Designing a minibinder for the Providencia hydrogenase-2 assembly chaperone

Target sequence: MSDDIKGYEANPRPLVEAAFQRVVEQSMHDLSFLHPTMPVYASDFVLFEHQWVGVVITPWMLSAVILPGPEQYWQRRSVGDKLGLILPYGEMTYTVGELEGLTQYLACSLMSPLDKGLSIEQGIHLVDDCRRILLSLPVSDPNIPQSPARRALFARHLKGA

Starting binder sequence: SDDTTKILFEIIKNLGKDDPEMAIGLGQRAFLLRKDEATTKLFFDLLDYVAATSKGEFDPKVVLRFLDRNAEIMKKVDPEKYNKAREAIEKLAQ

Co-folded model of the target and the binder:
């Protein structure tokens, strides 16, 4: 099964927003757990270890999102599969997702459901803060590996994934 | 804003609920990038929380060195919370 997923050469932020907006329009409306006013909004995506990393907020969740980067190919996986990824501050569990208009992506829930008391401005600030603080490279830490452990990041599976 | 900083620290605690080293590391990152009053006070609260509820492992001496390196900035914000958090971590190093 050679259906490897070629990564994005350009910043995928607009594609991420469009894909989740499509979900809102097609299936995620009139549900009691939805935030009443929160739009789909994505942070800027940045390259980390050759992957695109960003954060997205939708009416139902705040999530970290990882997409394949330039010159990168991902093995296609089953939706719902879990991977442990080594990030600067520890190993975090990501789940394989798939949406129309995107390749498969890795997602880590940061908040689900959303706090209905959040304003739109607060949601946008939270998205940008989470990307900068939780997913960026650490500031001047000589004990964190600088070499790309690209296959190690995606070769680590939780048992039973 | 101060409200989103509180939410950020709740996310940090949830991400590190079984991994106190990760929770502390993310909190340290937040402090290093912001160094404002709200973030610094919430970092002290995070240390108190982890010291009181930790079931996992972290090296308290590493945390003490971080607190010592940043003491001038942190004490200007809240010397009482700084001392309380440092004392809580110090007990774990004994």
């Amino acid at each position: 099964m050679s259906d490897d997923i070629k990564g994005y050469e350009a910043n995928p932020r607009p594609l991420v927003e469009a894909a989740f907006q499509r979900v809102v329009e097609q299936s995620m409306h009139d549900l009691s757990f939805l935030h009443p006013t929160m739009p789909v909004y994505a942070s800027d995506f940045v390259l980390f270890e050759h992957q695109w990393v960003g954060v997205v907020i939708t009416p139902w969740m705040l999530s970290a999102v990882i997409l394949p980067g330039p010159e990168q190919y991902w093995q296609r996986r089953s939706v719902g599969d879990k991977l442990g990824l080594i990030l600067p501050y520890g190993e975090m569990t990501y789940t394989v997702g798939e949406l129309e208009g995107l390749t498969q992506y890795l997602a880590c829930s940061l908040m689900s459901p959303l706090d209905k008391g959040l304003s739109i401005e607060q949601g946008i600030h939270l998205v940008d803060d989470c990307r900068r603080i939780l997913l960026s490279l650490p500031v001047s830490d000589p004990n964190i590996p600088q070499s790309p452990a690209r296959r190690a990041l995606f070769a680590r599976h939780l048992k039973g994934a | 804003s101060d409200d989103t900083t509180k939410i950020l620290f709740e996310i940090i605690k949830n991400l590190g609920k079984d991994d106190p080293e990760m929770a502390i590391g993310l909190g340290q990152r937040a402090f290093l990038l912001r160094k404002d009053e709200a973030t610094t006070k919430l970092f002290f609260d995070l240390l108190d929380y982890v010291a009181a509820t930790s079931k996992g492992e972290f090296d308290p001496k590493v945390v003490l060195r971080f607190l010592d390196r940043n003491a001038e900035i942190m004490k200007k914000v809240d010397p009482e919370k700084y001392n309380k958090a440092r004392e809580a971590i110090e007990k774990l190093a004994q």

All structures and binding effects described here are computed predictions, not laboratory measurements.

1. Which binds more tightly, the starting design or a variant changing leucine 33 to glycine in binder helix 2? Prediction: neither; they look equivalent. Leu33 rests against the target's Ile133, whereas glycine only grazes target Arg132. Helix 1 gains contacts while others disappear, perhaps balancing the change. The starting sequence remains the working design.

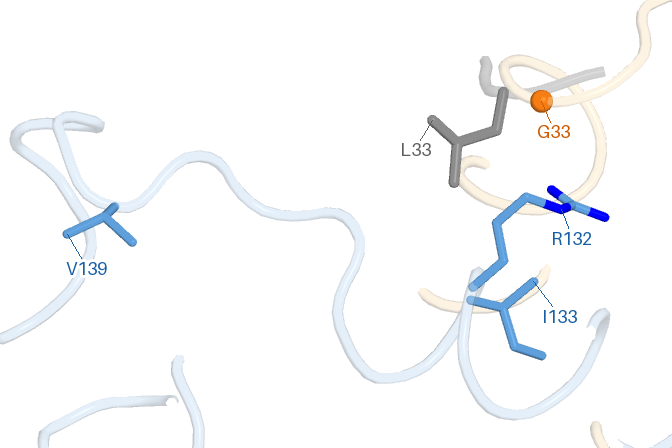
Leucine 33 to glycine near target Arg132 and Ile133, with the old side chain gray, the new one orange and target residues blue. These views use one predicted model apiece and draw its polar contacts as dashes; some don't hold up in repeat predictions, and the text doesn't count them.

2. Could changing leucine 8 to methionine, in binder helix 1, weaken the interaction? Prediction: yes, it likely does. Both side chains meet the target's Ile133, so the contacts do not explain the loss. Branched leucine may fit this nonpolar surface better than flexible methionine. Leu8 stays.

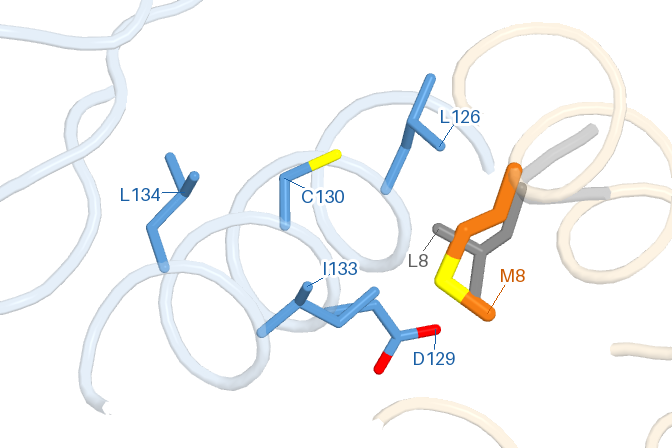
Leucine 8 to methionine near target Leu126 and Ile133.

3. How is binding affected by changing arginine 29 to tyrosine in binder helix 2? Prediction: very negatively. Arginine lies along the target's Tyr89, Ile133, Ser136 and Pro138, hydrogen-bonding to Tyr89 and the Leu137 backbone. Tyrosine touches target Tyr89, Ile133 and Val139 but makes no hydrogen bonds. The site seems to favor a long, flexible donor, and Arg29 stays.

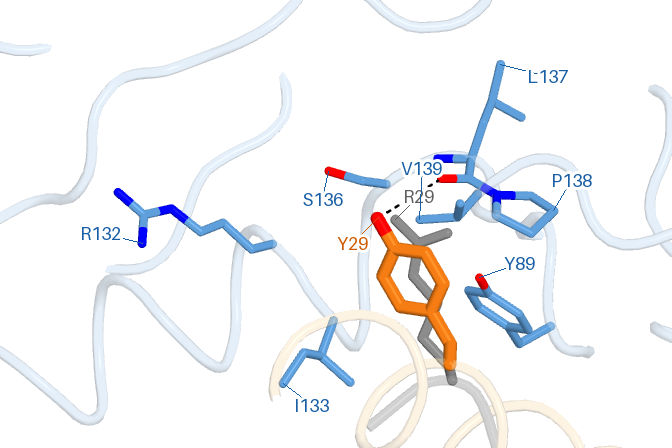
Arginine 29 to tyrosine among target Tyr89, Ile133, Ser136 and Val139.

4. Does changing aspartate 3 to lysine, in binder helix 1, give a stronger binder, a weaker one or no change? Prediction: a stronger binder. Aspartate only brushes the target's Gln122, while lysine forms a salt bridge with target Asp115. Binder Ile7 also gains contact with target Met111. Pairing opposite charges probably explains the gain, and Lys3 joins the working design.

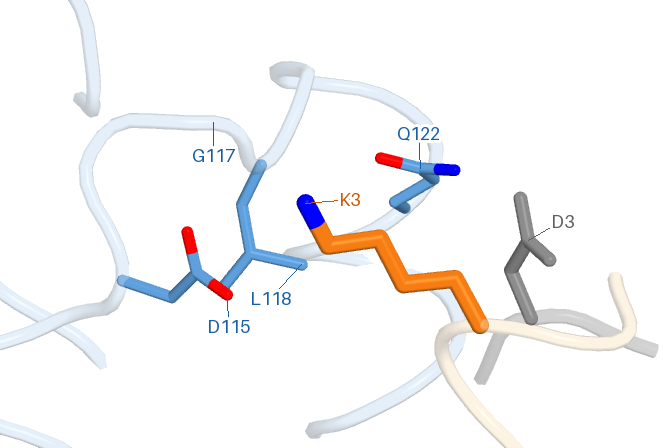
Aspartate 3 to lysine near target Asp115 and Gln122.

5. Change methionine 22 to tyrosine and leucine 26 to tyrosine, both in binder helix 2: does this variant or the working design bind more tightly? Prediction: the working design, by a wide margin. Met22 covers the target's Tyr89, Gly90 and Met92; Tyr22 exchanges Met92 for Glu91, hydrogen-bonding to its backbone. Position 26 moves from target Tyr89 and Leu134 to Met92, Ile133 and Leu134. The rings may crowd the interface, but neither can be blamed individually. Both are dropped.

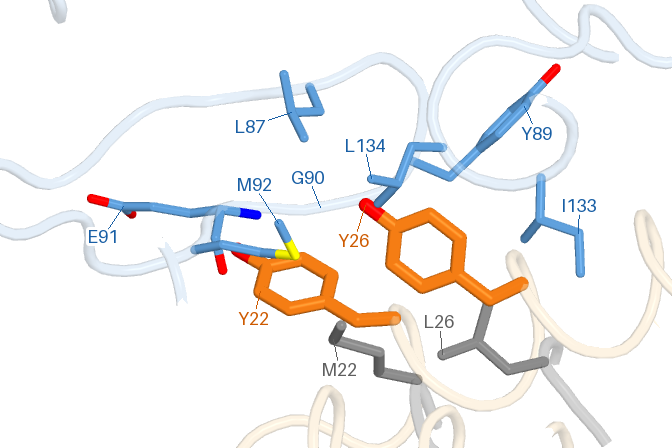
Methionine 22 to tyrosine and leucine 26 to tyrosine near target Tyr89, Glu91, Met92 and Leu134.

6. Could changing lysine 3 to arginine, in binder helix 1, weaken the interaction? Prediction: unlikely; it should stay similar. Arginine preserves the salt bridge to the target's Asp115 and adds contact with target Gly117. Positive charge appears to matter more than the group carrying it. The working design keeps Lys3.

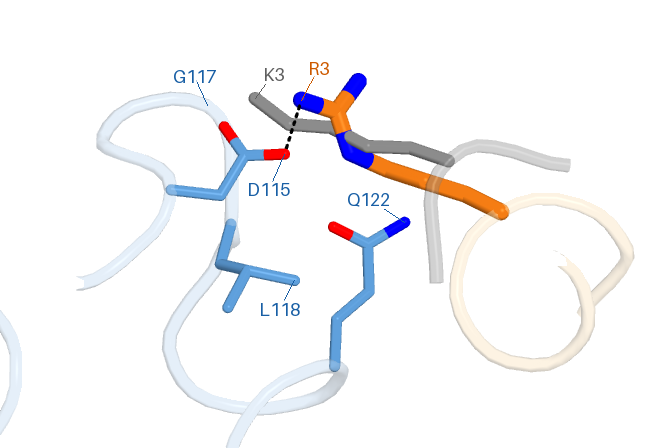
Lysine 3 to arginine near target Asp115 and Gly117.

7. What does changing leucine 15 to phenylalanine, in binder helix 1, do to binding? Prediction: it weakens it. Leucine nestles against the target's Met92 and Leu110; phenylalanine retains both and also reaches Cys108. Added contact need not mean a better fit, and the rigid ring may be too bulky for this patch. Leu15 stays.

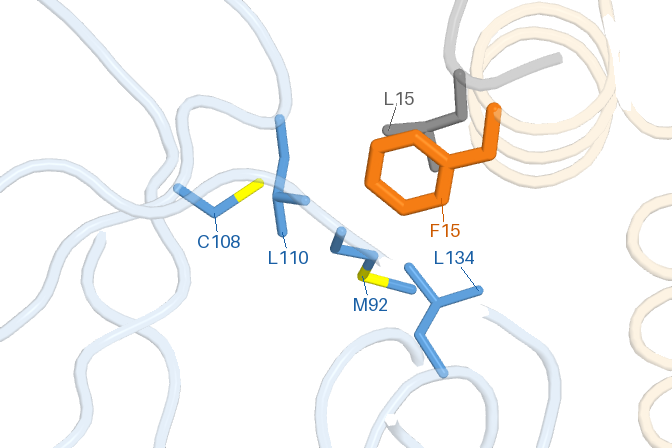
Leucine 15 to phenylalanine beside target Met92, Cys108 and Leu110.

8. Where does aspartate 19 to leucine, in a binder loop, belong: stronger, weaker or unchanged? Prediction: weaker. Aspartate skims the target's Gly90 and Glu91, and leucine skims only Glu91. These faint contacts explain little, though an exposed loop may suit a polar residue better. Asp19 is retained.

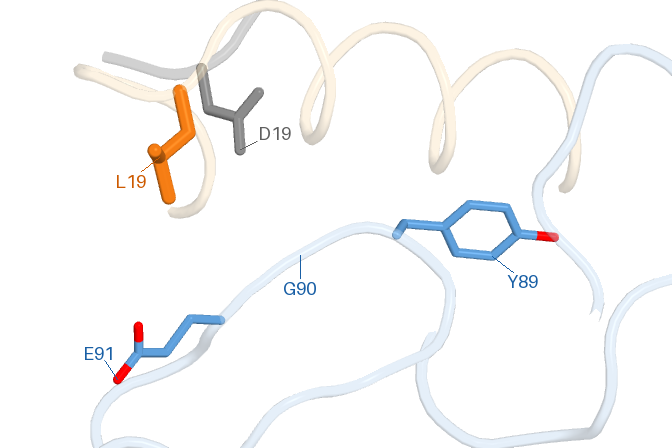
Aspartate 19 to leucine near target Gly90 and Glu91.

9. Which holds the target more tightly, the working design or a variant changing methionine 22 to glutamate and arginine 29 to tyrosine in binder helix 2? Prediction: the working design, by far. Met22 ordinarily meets target Tyr89, Gly90 and Met92, while Arg29 hydrogen-bonds to target Tyr89 and the backbone of Arg132, Ile133 and Ser136. The variant cannot be placed reliably, so its contacts are unknown. Tyr29 alone is very damaging in step 3, leaving glutamate's share unclear. Neither is kept.

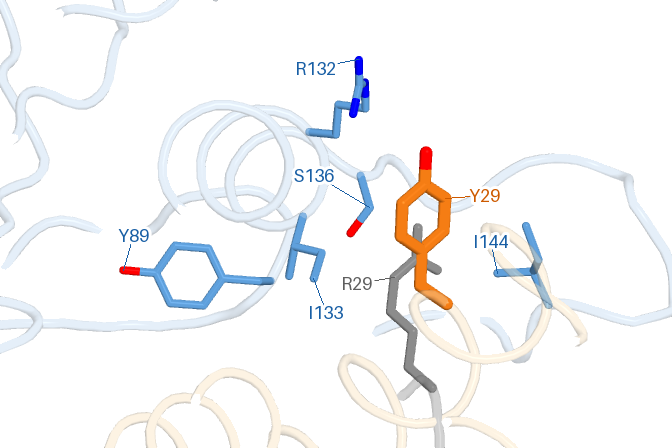
Arginine 29 to tyrosine, with target Tyr89, Arg132, Ile133 and Ser136.

10. Might changing lysine 3 to glutamate, in binder helix 1, loosen the interaction? Prediction: yes, it probably does. The salt bridge to the target's Asp115 disappears, leaving a glancing contact with target Gln122, and binder Ile7 loses target Met111. This essentially reverses step 4, supporting a preference for positive charge here. Lys3 stays.

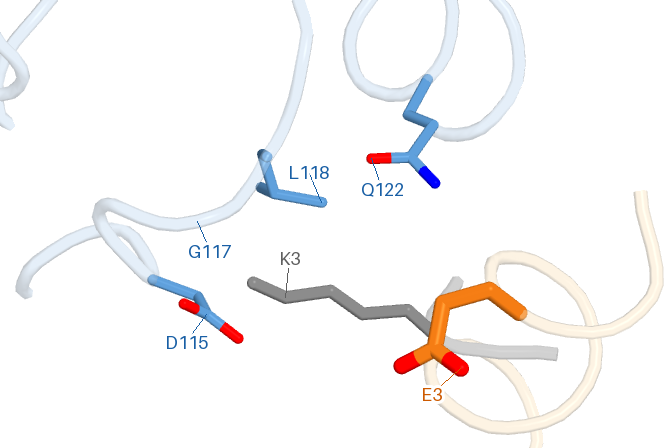
Lysine 3 to glutamate near target Asp115 and Gln122.

11. How does binding respond to changing leucine 15 to aspartate in binder helix 1 and methionine 22 to serine in helix 2? Prediction: it becomes much weaker. Asp15 keeps the target's Met92 but loses Leu110. Ser22 trades methionine's packing against target Tyr89, Gly90 and Met92 for a hydrogen bond to the Tyr89 backbone. Together, the short polar side chains probably cover this nonpolar patch poorly. Both are discarded.

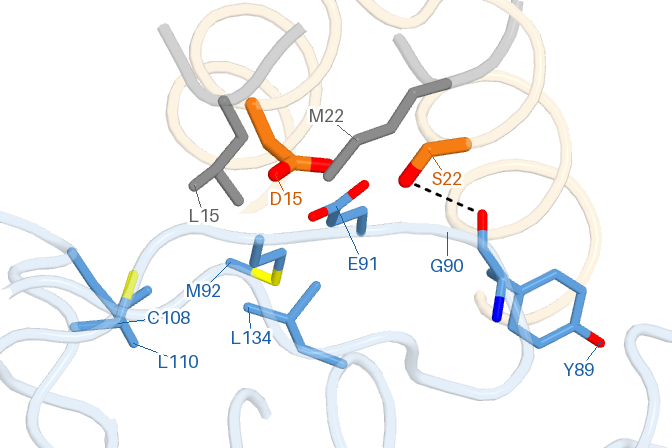
Leucine 15 to aspartate and methionine 22 to serine near target Tyr89, Met92 and Leu110.

12. Is the binder stronger, weaker or unchanged after changing alanine 30 to proline in its helix 2? Prediction: weaker. Alanine lightly touches the target's Ile133, while proline has no lasting contact. The binder shifts, and its Leu15, Met22 and Leu26 lose target Leu110, Met92 and Leu134, respectively, although helix 1 gains contacts elsewhere. Proline lacks a backbone hydrogen-bond donor and may distort the helix. Ala30 stays.

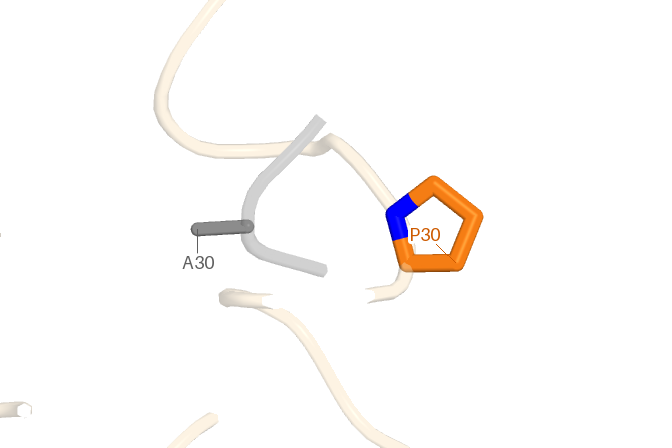
Alanine 30 to proline, with the old binder laid onto the new pose and no target residue close enough to draw.

13. Compare the working design with a variant changing serine 1 to leucine at the binder's tip and arginine 29 to valine in helix 2: which binds more tightly? Prediction: the working design. Ser1 grazes the target's Gln122, whereas Leu1 finds no steady partner. Val29 still meets target Tyr89 and Ile133 but loses Ser136 and all of arginine's hydrogen bonds. That loss is a plausible cause, though the substitutions are not separated. Neither carries forward.

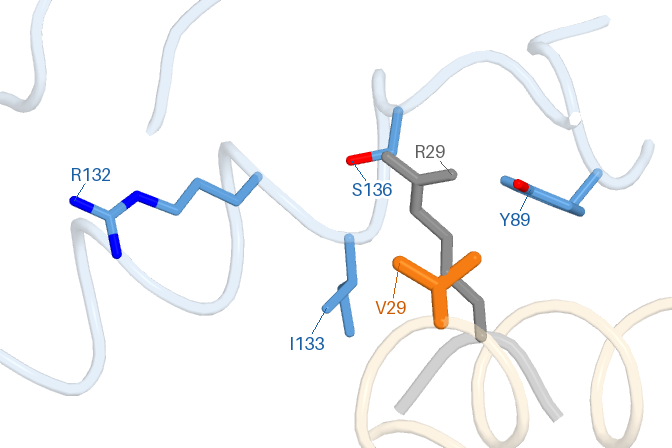
Arginine 29 to valine near target Tyr89, Ile133 and Ser136.

14. Could changing leucine 26 to glycine and arginine 34 to histidine, both in binder helix 2, weaken the interaction? Prediction: unlikely; together they should strengthen it. Leu26 lies against the target's Tyr89 and Leu134, while glycine just brushes Tyr89. His34 replaces arginine's salt bridge to target Asp129 with a hydrogen bond. Binder helix 1 gains contacts with target Asp115, Gly117 and Leu126, although Arg29 loses its hydrogen bond to target Tyr89. Smaller side chains may let the binder settle differently, but neither earns individual credit. Both enter the working design.

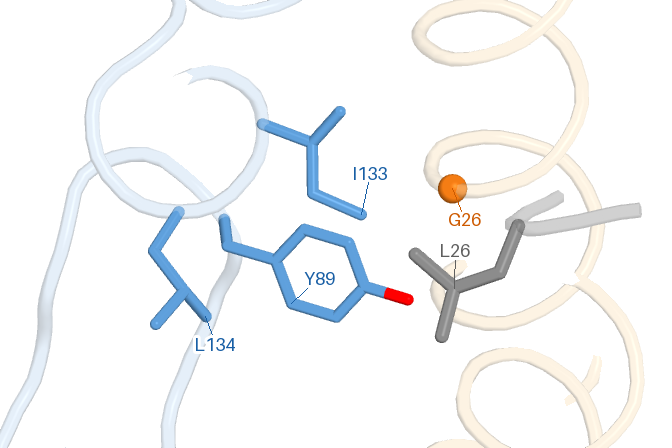
Leucine 26 to glycine near target Tyr89, Ile133 and Leu134.

15. How is binding affected by changing valine 62 to histidine in binder helix 4? Prediction: positively. Valine hardly reaches the target's Asp141 and Ile144, whereas histidine rests against Asp141. A larger, polar ring may better suit this acidic loop residue, even though binder Leu32 and Arg65 lose contact with target Val139 and Asn143, respectively. His62 is carried forward.

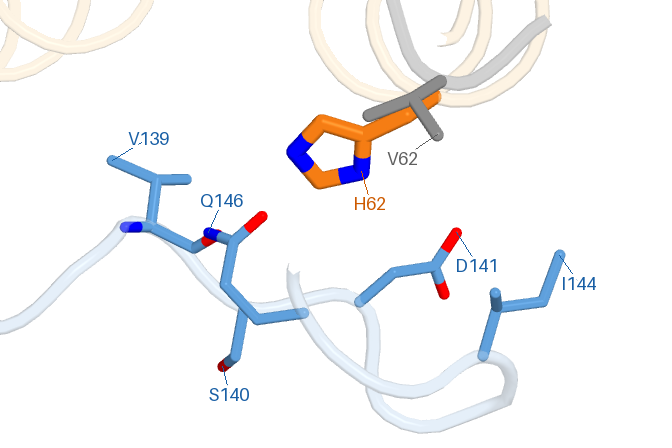
Valine 62 to histidine near target Asp141 and Ile144.

16. Take glutamate 21 to glutamine with arginine 29 to asparagine, both in binder helix 2: stronger, weaker or unchanged? Prediction: weaker. Position 21 has no steady target contact in either form. Arg29 hydrogen-bonds to the backbone of target Pro88 and Ser136 and lies along Tyr89, Ile133 and Ser136; Asn29 only contacts Ser136. Its shorter reach is the likelier cause, though it is not tested alone. Both substitutions are set aside.

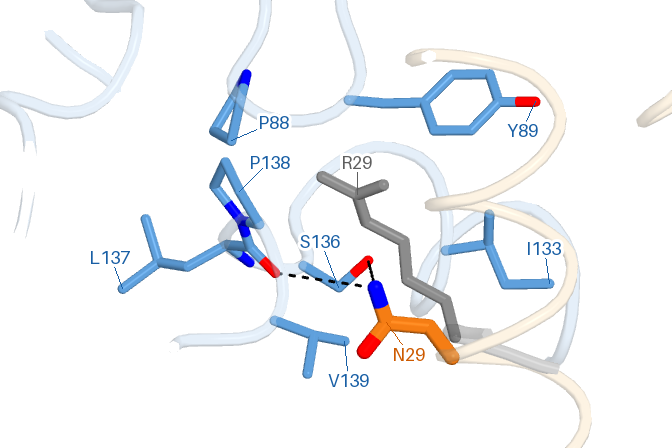
Arginine 29 to asparagine near target Pro88, Tyr89, Ile133 and Ser136.

The best design overall comes from step 15 and carries Lys3, Gly26, His34 and His62. It is predicted to bind far better than the starting design, with a confidently modelled interface.

Final binder sequence: SDKTTKILFEIIKNLGKDDPEMAIGGGQRAFLLHKDEATTKLFFDLLDYVAATSKGEFDPKHVLRFLDRNAEIMKKVDPEKYNKAREAIEKLAQ

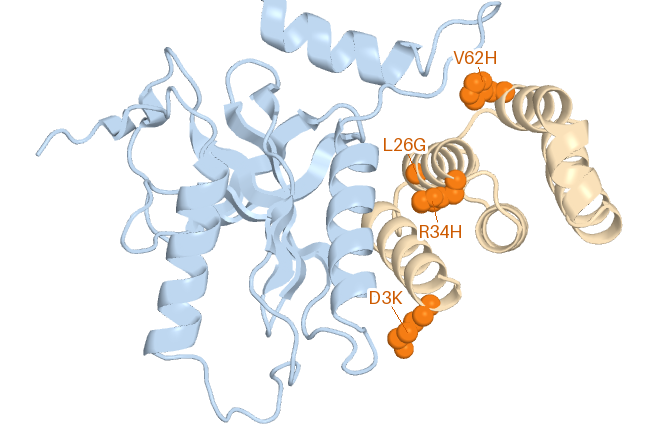
The final complex, with the target pale blue, the binder pale orange and side chains that differ from the start as orange spheres.

The predictions favor a nonpolar face on binder helix 1, where Ile7, Leu8, Ile11 and Leu15 cover target residues including Met92, Leu110, Leu126 and Ile133. Leucine is preferred to methionine at position 8 and to phenylalanine at 15. Binder position 3 needs a positive side chain, lysine or arginine, for target Asp115.

In binder helix 2, the predictions favor Arg29, which combines packing against target Tyr89 and Ile133 with hydrogen bonds to the target backbone. Met22 also seems worth keeping, though it is only ever replaced alongside another residue. Gly26 and His34 are favored as a pair, with histidine meeting target Asp129, while position 33 tolerates glycine in the starting design. In helix 4, His62 is favored beside target Asp141, which also forms a salt bridge with binder Arg65.

On the binder, the predictions argue against acidic residues at 3, leucine at 19, tyrosine at 29 and proline at 30, and against combining short polar residues at 15 and 22 or tyrosines at 22 and 26.